# Fitting an antibody Fv to a mycobacterial NlpC/P60 protein

A site made of loops and helix faces poses a mixed chemical problem: a binder has to cover nonpolar side chains while leaving backbone groups and charges with suitable partners. Here that site belonged to an NlpC/P60 domain-containing protein from Mycobacteriaceae. All structures and binding effects were computed, not measured, and may be mistaken.

Target: MKTAFGAAVLLAAALSVAPAHADPSVVPAARTRIGSPYRWGAAGPDAFDCSGLVVWAYAQIGVQLPHSSEALAVGGQPITRDELAPGDIVTFYPNATHAAIYSGDGMVIHASKPGQPVAEVPLDQAGPFHNARHYS

Starting Fv: VH: QVQLVQSGAEVKKPGSSVKVSCKASGGTFSIYRVNWVRQAPGQGLEWMGGIEPLVDYANYAQKFQGRVTITADKSTSTAYMELSSLRSEDTAVYYCARPPEELRGYSDDMAVWGQGTTVTVSS VL: QSVLTQPPSASGTPGQRVTISCSGSSSFPEDRPINWYQQLPGTAPKLLIYDDDERPSGVPDRFSGSKSGTSASLAISGLQSEDEADYYCAAKDDDSSRNVFGGGIKLTVL

Predicted starting complex, target first:
Amino acid sequence: MKTAFGAAVLLAAALSVAPAHADPSVVPAARTRIGSPYRWGAAGPDAFDCSGLVVWAYAQIGVQLPHSSEALAVGGQPITRDELAPGDIVTFYPNATHAAIYSGDGMVIHASKPGQPVAEVPLDQAGPFHNARHYS
Amino acid sequence: QVQLVQSGAEVKKPGSSVKVSCKASGGTFSIYRVNWVRQAPGQGLEWMGGIEPLVDYANYAQKFQGRVTITADKSTSTAYMELSSLRSEDTAVYYCARPPEELRGYSDDMAVWGQGTTVTVSS
Amino acid sequence: QSVLTQPPSASGTPGQRVTISCSGSSSFPEDRPINWYQQLPGTAPKLLIYDDDERPSGVPDRFSGSKSGTSASLAISGLQSEDEADYYCAAKDDDSSRNVFGGGIKLTVL
């Protein structure tokens, strides 16, 4: 992007705000996969299981994560539900058998189960909350 | 290519513990899950548990929960499996296994196997 | 816990095509990738097939995998005497990282 009118963006520049969030962040990456089919053991680019979507999205920003929702639930920094920010990982069920990417405004992006494409849904519709982790 | 080399054979008495090592060389260690699989004489393969070294997360088969501890030392690229309260039924060959280098994060394929460690439990 | 069942043995003659089966229950392992392992006598297992039907480098194309519903099959065409081994199917349990092996099947080449 970046062409002549960009200088004025800055005028935008409202200046200093712009680089606060990078545009190859986890949430935009995950959104490109909405509609992808679920496949157990898959981590993209064309199909995903729950932790595979998380792994793939974080790989786009150069972060390697384990392909296991249970492992995701113990790594990174623990955060509370009230502390969730876009990109954070939410896990579900008592044994942390499901994982999703928090996308903001009470929503998550996840690959839920066979027959359900990757979707953005309310957090409370993705499963019973287990914990939340900050990884970046 | 990555190779897994295990510690040598052990003879143990009932009630004792054994700790088997699995050293990785020729590849990246921390981002690959290490599984432990055993095989009693004349029997099939039995998954015991595994560890994700990057986040130090281990999980275990229900049968071994409470008797097995799996750990990893990233600085030496070595995984360990310790089995306590040994019984004669624990006589087996114990294997470590992990994915190949290029299938990182795709599926937990046990493509690379250690040579096996024979543990004999006898009175 | 989920279970994979294999017959205890099978046999064939050189040049024959044999099919080795693996079956689960309910929906397992319908939506799970199946791996196959070959274990020659006195050796560690070797990954033969992954993701239902993919061959690792170095595995001949006379080995093929397939899956339908809760059943999976390993086919060996052009059977050779060195194919005499134990064969295990494996899948992940519904509880994510947990592995399940079938009981294994001893293939004898007559």

Numbering is sequential along each chain. Binder residues are marked HC (heavy chain) or LC (light chain), and unmarked residues are the target's. Each trial modified the reference, meaning the best design so far.

## HC CDR3 and the neighbouring loops

Trial 1 swapped Y to W at HC position 106 and R to K at LC position 32, and scored below the starting design. HC Y106 had grazed G41, A42, A43 and H67, while LC R32 lay against W40. The variant could not be placed reliably, so no new contacts explained the loss.

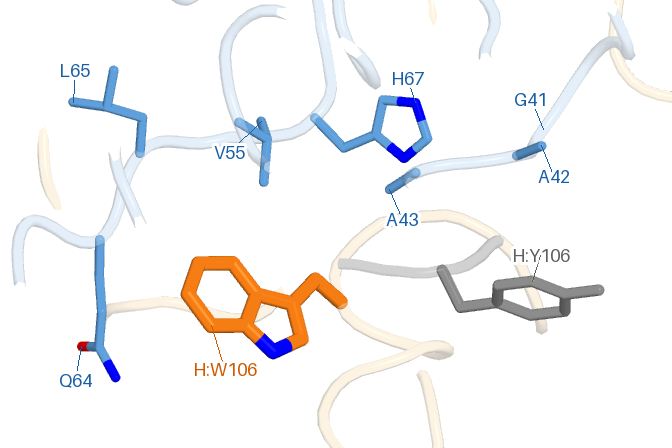
Y to W at HC position 106, overlaid on the earlier pose, with the old side chain gray, the new one orange, and target residues including A43 and H67 blue. In every panel, a dashed line is a polar contact in that particular model; a bond that most other predictions lack is treated as absent in the text.

In trial 2, E to D at HC position 52 with G to F at HC position 105 was predicted to strengthen binding. The shorter acid still touched A71. The glycine had lacked a steady partner, whereas HC F105 packed against target A43 and V55 and hydrogen-bonded to H67 through its backbone. Covering those nonpolar side chains plausibly helped, though neither swap was tested alone. Both entered the reference.

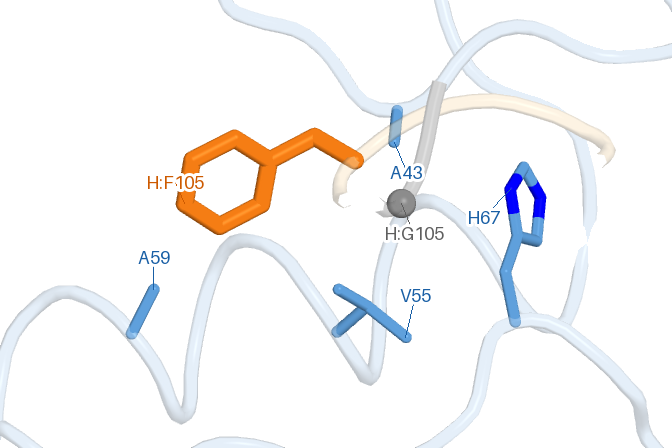
G to F at HC position 105, with target A43, V55, A59 and H67.

Trial 3, S to N at LC position 96 and S to V at LC position 97, scored below the reference. Both serines had only brushed the target. LC N96 now met W40 and hydrogen-bonded to D49 and H67, while LC V97 stayed loosely beside S68 and E70. Valine may have suited those polar neighbours poorly, but the contacts gave no clear cause.

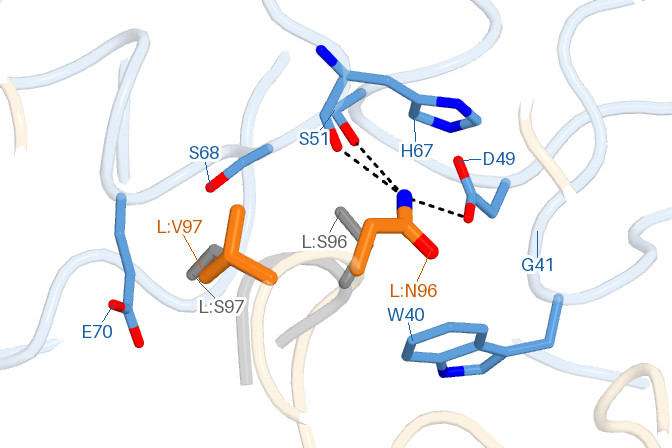
S to N at LC position 96 and S to V at LC position 97, near W40, D49, H67, S68 and E70.

Trial 4 combined S to P at HC position 107, A to G at HC position 111 and S to N at LC position 96. It scored far above the reference, and all three swaps were carried forward. HC S107 had shared a backbone hydrogen bond with G41. In the shifted pose, HC P107 rested on H67 and HC Y106 settled against A43. Proline restricts backbone motion and may have favored this loop shape, although its contribution was not isolated. Neither HC G111 nor LC N96 held a steady contact.

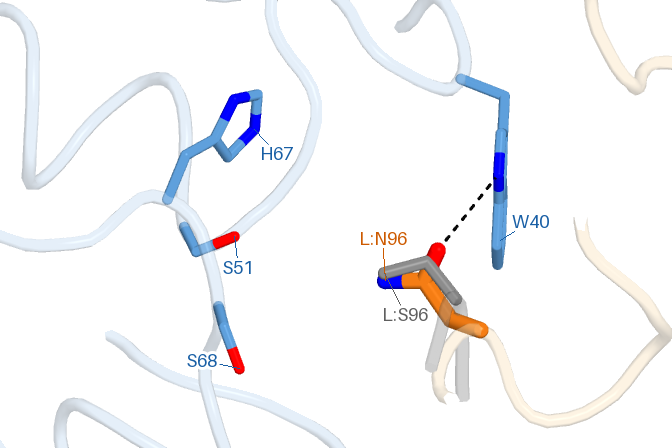
S to N at LC position 96, with W40, S51, H67 and S68.

## The target's N terminus and the surface around Q64

Swapping D to S at LC position 51 and N to V at LC position 96 in trial 5 was predicted to weaken binding greatly. LC D51 had packed against K2 and hydrogen-bonded to its backbone; serine did neither. The pose moved, LC V96 met W40, H67 and S68, and hydrogen bonds formed elsewhere to S68 and E70. Those gains apparently failed to offset the losses, which included HC Y106 leaving A43.

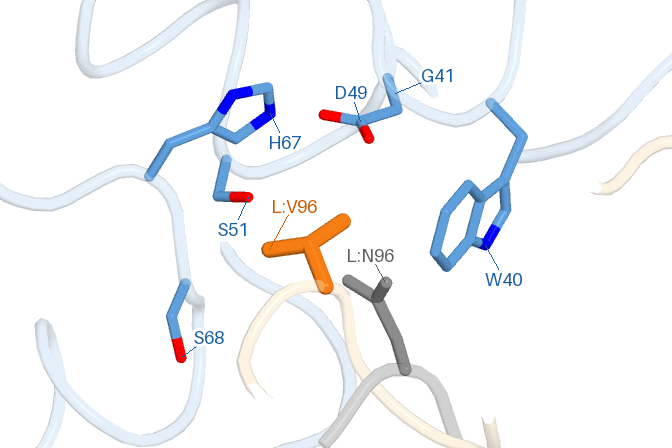
N to V at LC position 96, near W40, H67 and S68, with the old binder overlaid on the new pose.

Trial 6 paired R to W at HC position 104 with R to V at LC position 32 and scored below the reference. HC R104 had leaned on F5 and hydrogen-bonded to Q64, whereas tryptophan packed against target V55, A59 and Q64. LC V32 still touched W40. The new packing may have been a poor exchange for the arginine's interactions.

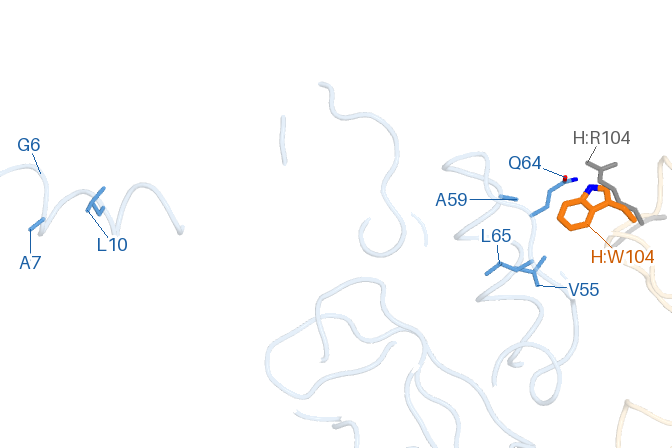
R to W at HC position 104, with target V55, A59 and Q64.

With I to L at HC position 31 and F to L at HC position 105, trial 7 scored about level with the reference, which was retained. HC L31 kept the contact with Q64. HC F105 had by then covered target V55, A59 and Q64; leucine covered target A43 and V55 and preserved the backbone bond to H67. This suggested that an aromatic ring was dispensable there. HC L54 also gained packing against L65, while HC Y106 lost A43.

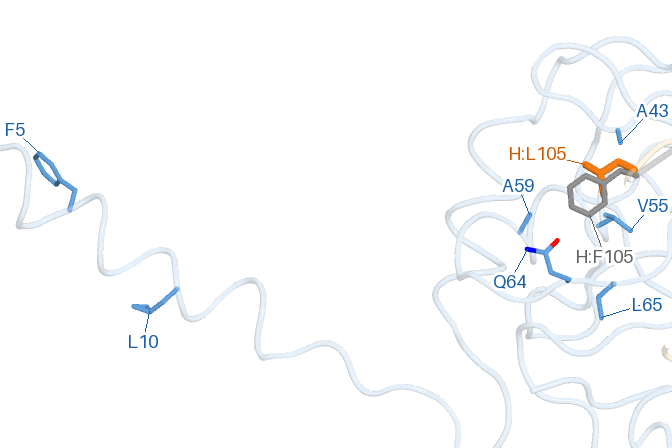
F to L at HC position 105, with target A43, V55, A59 and Q64.

Trial 8 made three swaps, E to D at HC position 102, P to G at LC position 33 and N to G at LC position 96, and scored far below the reference. HC E102 had bonded backbone to backbone with F5, and LC P33 had sat against W40. No dependable pose emerged. The glycines may have loosened the LC loops.

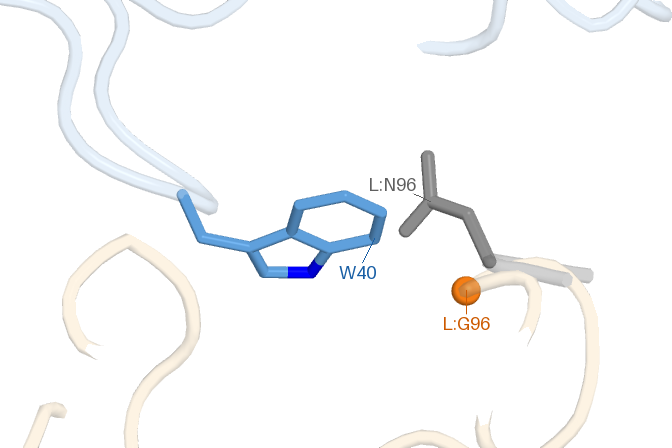
N to G at LC position 96, overlaid on the earlier pose beside W40.

## The CDR2 loops flanking HC CDR3

In trial 9, D to G at HC position 52, Y to W at HC position 57 and Y to M at LC position 50 were predicted to weaken binding sharply. HC D52 had contacted P66, HC Y57 had spanned the helical residues E70, A71 and V74, and LC Y50 had skimmed K2. The variant's placement was uncertain, leaving the cause unresolved.

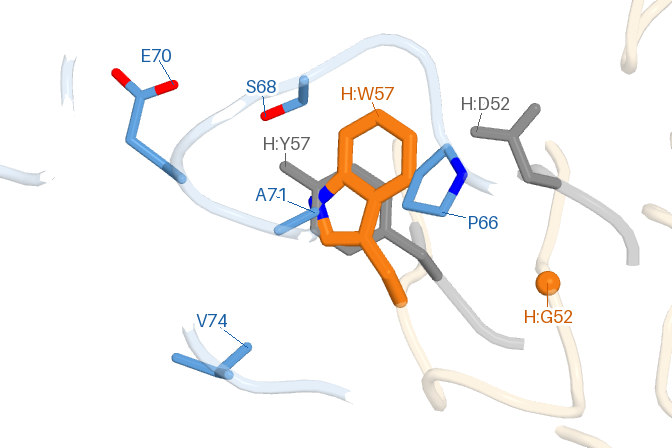
Y to W at HC position 57 and D to G at HC position 52, near P66, E70, A71 and V74.

Trial 10 swapped Y to S at HC position 106 and N to G at LC position 96, scoring far below the reference. HC Y106 had packed against K2 and A43, while LC N96 had no regular partner. Serine probably could not replace the ring's surface, but there was no trustworthy pose to check.

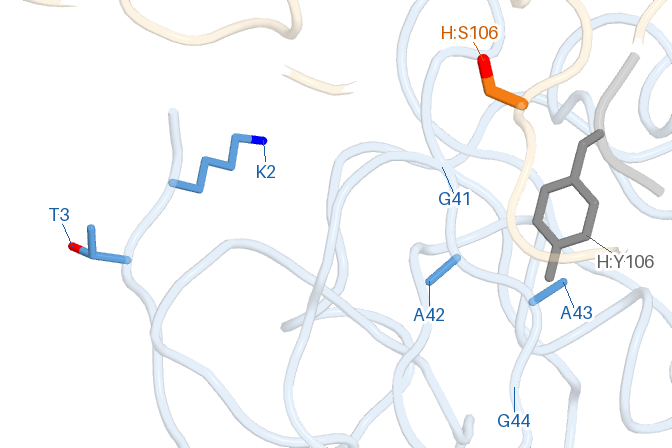
Y to S at HC position 106, with K2, G41 and A43.

R to I at HC position 104 and D to W at LC position 51, in trial 11, were predicted to weaken binding severely. These swaps put nonpolar side chains at positions that had hydrogen-bonded to Q64 and the K2 backbone. Lost polar pairing was a possible cause, though the new complex could not be modelled with confidence.

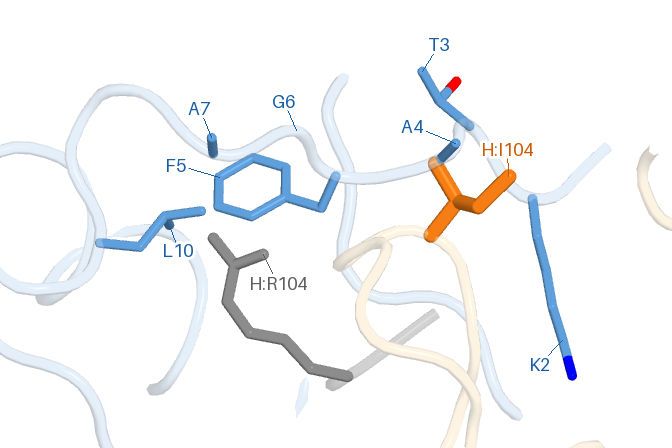
R to I at HC position 104, overlaid on the earlier pose near K2, A4 and F5.

Trial 12 brought L to Y at HC position 54, D to L at LC position 51 and D to S at LC position 95, and scored far below the reference. HC Y54 remained marginal near Q64 and L65, as did LC S95 near E70. The pose shifted, HC Y106 left A43, and LC L51 lost hold of K2. Leucine's side chain cannot accept a hydrogen bond, which may have mattered.

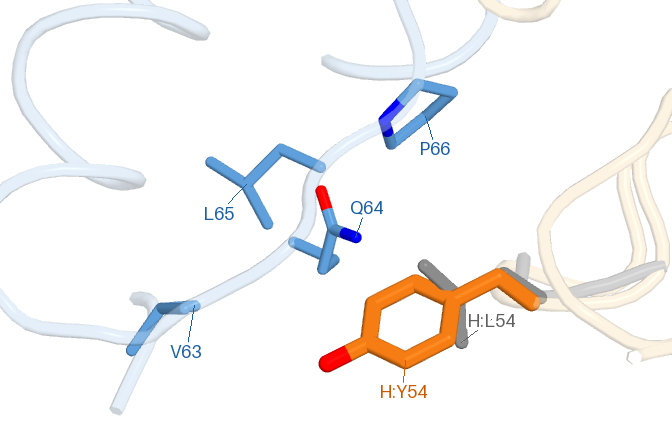
L to Y at HC position 54, with Q64, L65 and P66.

Trial 13 tested D to M at HC position 52, D to Y at LC position 51 and N to T at LC position 96; together they were predicted to weaken binding greatly. HC M52 reached A71 as well as P66, and LC T96 grazed E70. LC Y51 exchanged K2 for hydrogen bonds to R39 and the W40 backbone. In the altered pose, HC F105 lost target V55 and its bond to H67, so the new contacts seemed to come at the expense of established ones.

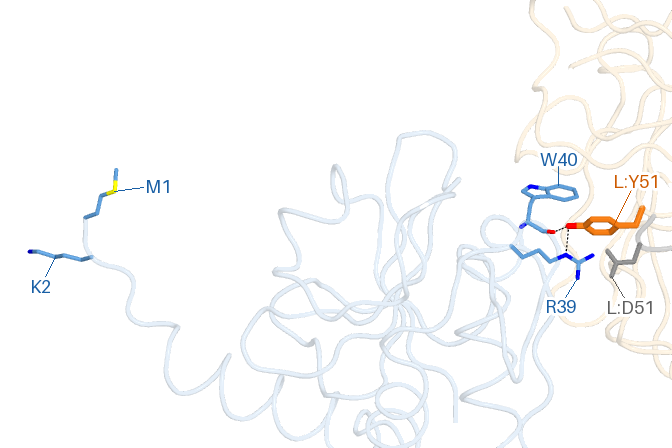
D to Y at LC position 51, with M1, K2, R39 and W40.

## HC CDR2 against P66 and the adjoining helix

With Y to P at HC position 57, R to A at HC position 104 and D to L at LC position 95, trial 14 scored far below the reference. It removed the ring covering E70, A71 and V74, the arginine reaching F5 and Q64, and an acid only faintly touching E70. Without a reliable pose, their effects could not be traced.

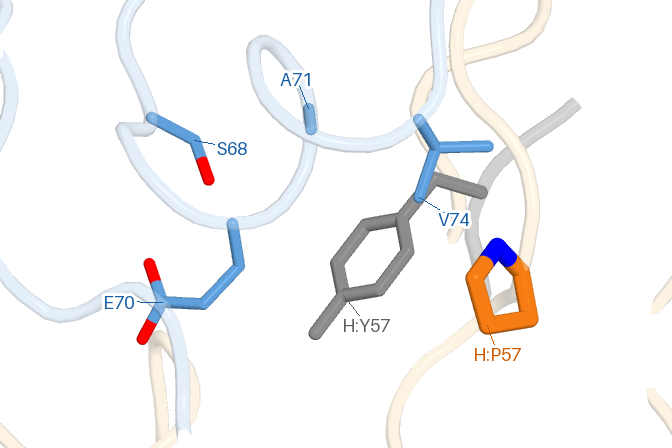
Y to P at HC position 57, overlaid on the earlier pose near E70, A71 and V74.

In trial 15, V to Y at HC position 55, P to R at LC position 33 and Y to R at LC position 50 scored far below the reference. The pose moved, and HC Y55 gave up A71 but added L65, Y135 and a hydrogen bond to the Q64 backbone. LC R50 found no steady partner. LC R33 lost the proline's W40 contact and approached R39, while LC D95 neared E70. Repulsion between these like charges may have outweighed the gains.

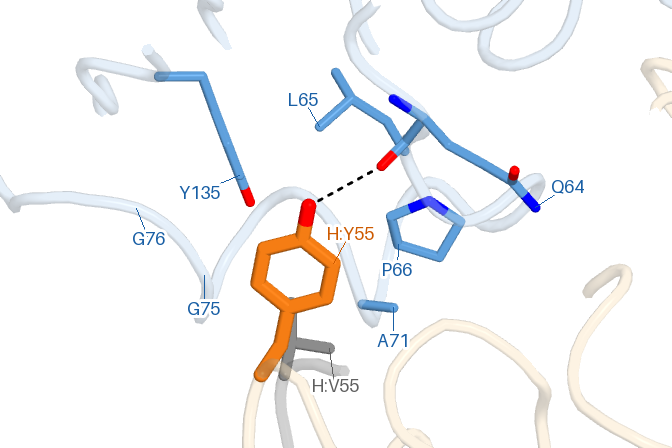
V to Y at HC position 55, with Q64, P66, G75 and Y135.

Trial 16, D to E at HC position 52 and E to K at LC position 54, was predicted to weaken binding. The longer acid touched A71 in addition to P66, but LC K54 lost the glutamate's packing against M1. A positive charge may have been unwelcome near the target's N terminus, although either swap could have been responsible.

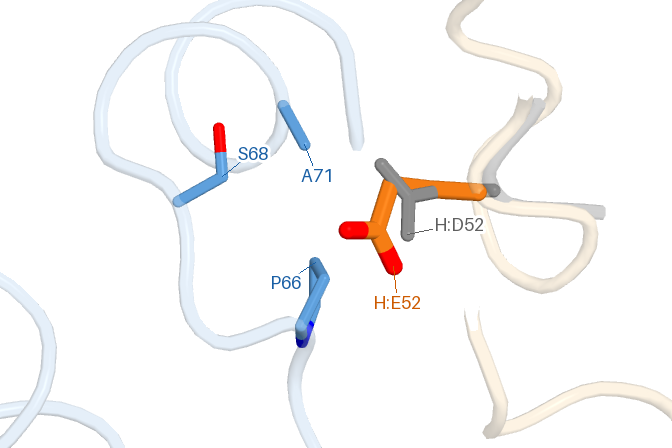
D to E at HC position 52, with P66, S68 and A71.

## The whole interface

The best design came from trial 4 and scored far above the start. It carried HC D52, F105, P107 and G111, together with LC N96.

Final Fv: VH: QVQLVQSGAEVKKPGSSVKVSCKASGGTFSIYRVNWVRQAPGQGLEWMGGIDPLVDYANYAQKFQGRVTITADKSTSTAYMELSSLRSEDTAVYYCARPPEELRFYPDDMGVWGQGTTVTVSS VL: QSVLTQPPSASGTPGQRVTISCSGSSSFPEDRPINWYQQLPGTAPKLLIYDDDERPSGVPDRFSGSKSGTSASLAISGLQSEDEADYYCAAKDDDNSRNVFGGGIKLTVL

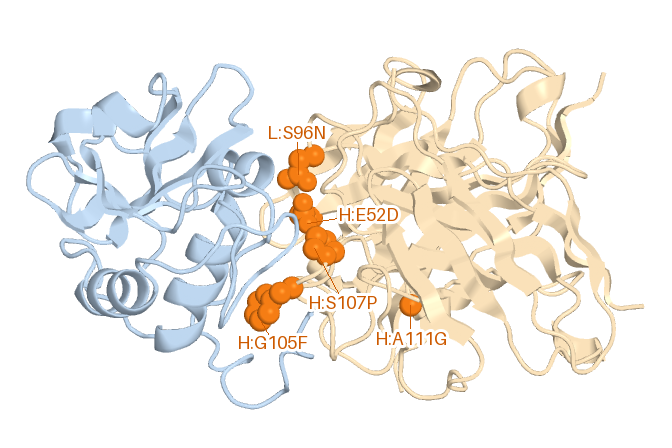
The final complex, with the target pale blue, the binder pale orange and side chains differing from the start as orange spheres.

The predictions favored an HC CDR3 with a sizeable nonpolar residue, F or L, at position 105, covering target V55 while its backbone bonded to H67. Around it they favored HC P107 against H67, the HC Y106 ring against K2 and A43, and the long, polar HC R104 at F5 and Q64. In HC CDR2, compact HC D52 and HC V55 met P66, and aromatic HC Y57 covered the helix. LC R32 and LC P33 lay against W40.

At the target's N terminus the predictions favored acids: HC D109 formed a salt bridge with K2, LC D51 bonded to the K2 backbone, and LC E54 touched M1. Every trial replacing LC D51 scored far lower, though always alongside other swaps. With the same caution, the predictions argued against removing the tyrosine rings, bringing like charges together, or trading established hydrogen bonds for extra bulk.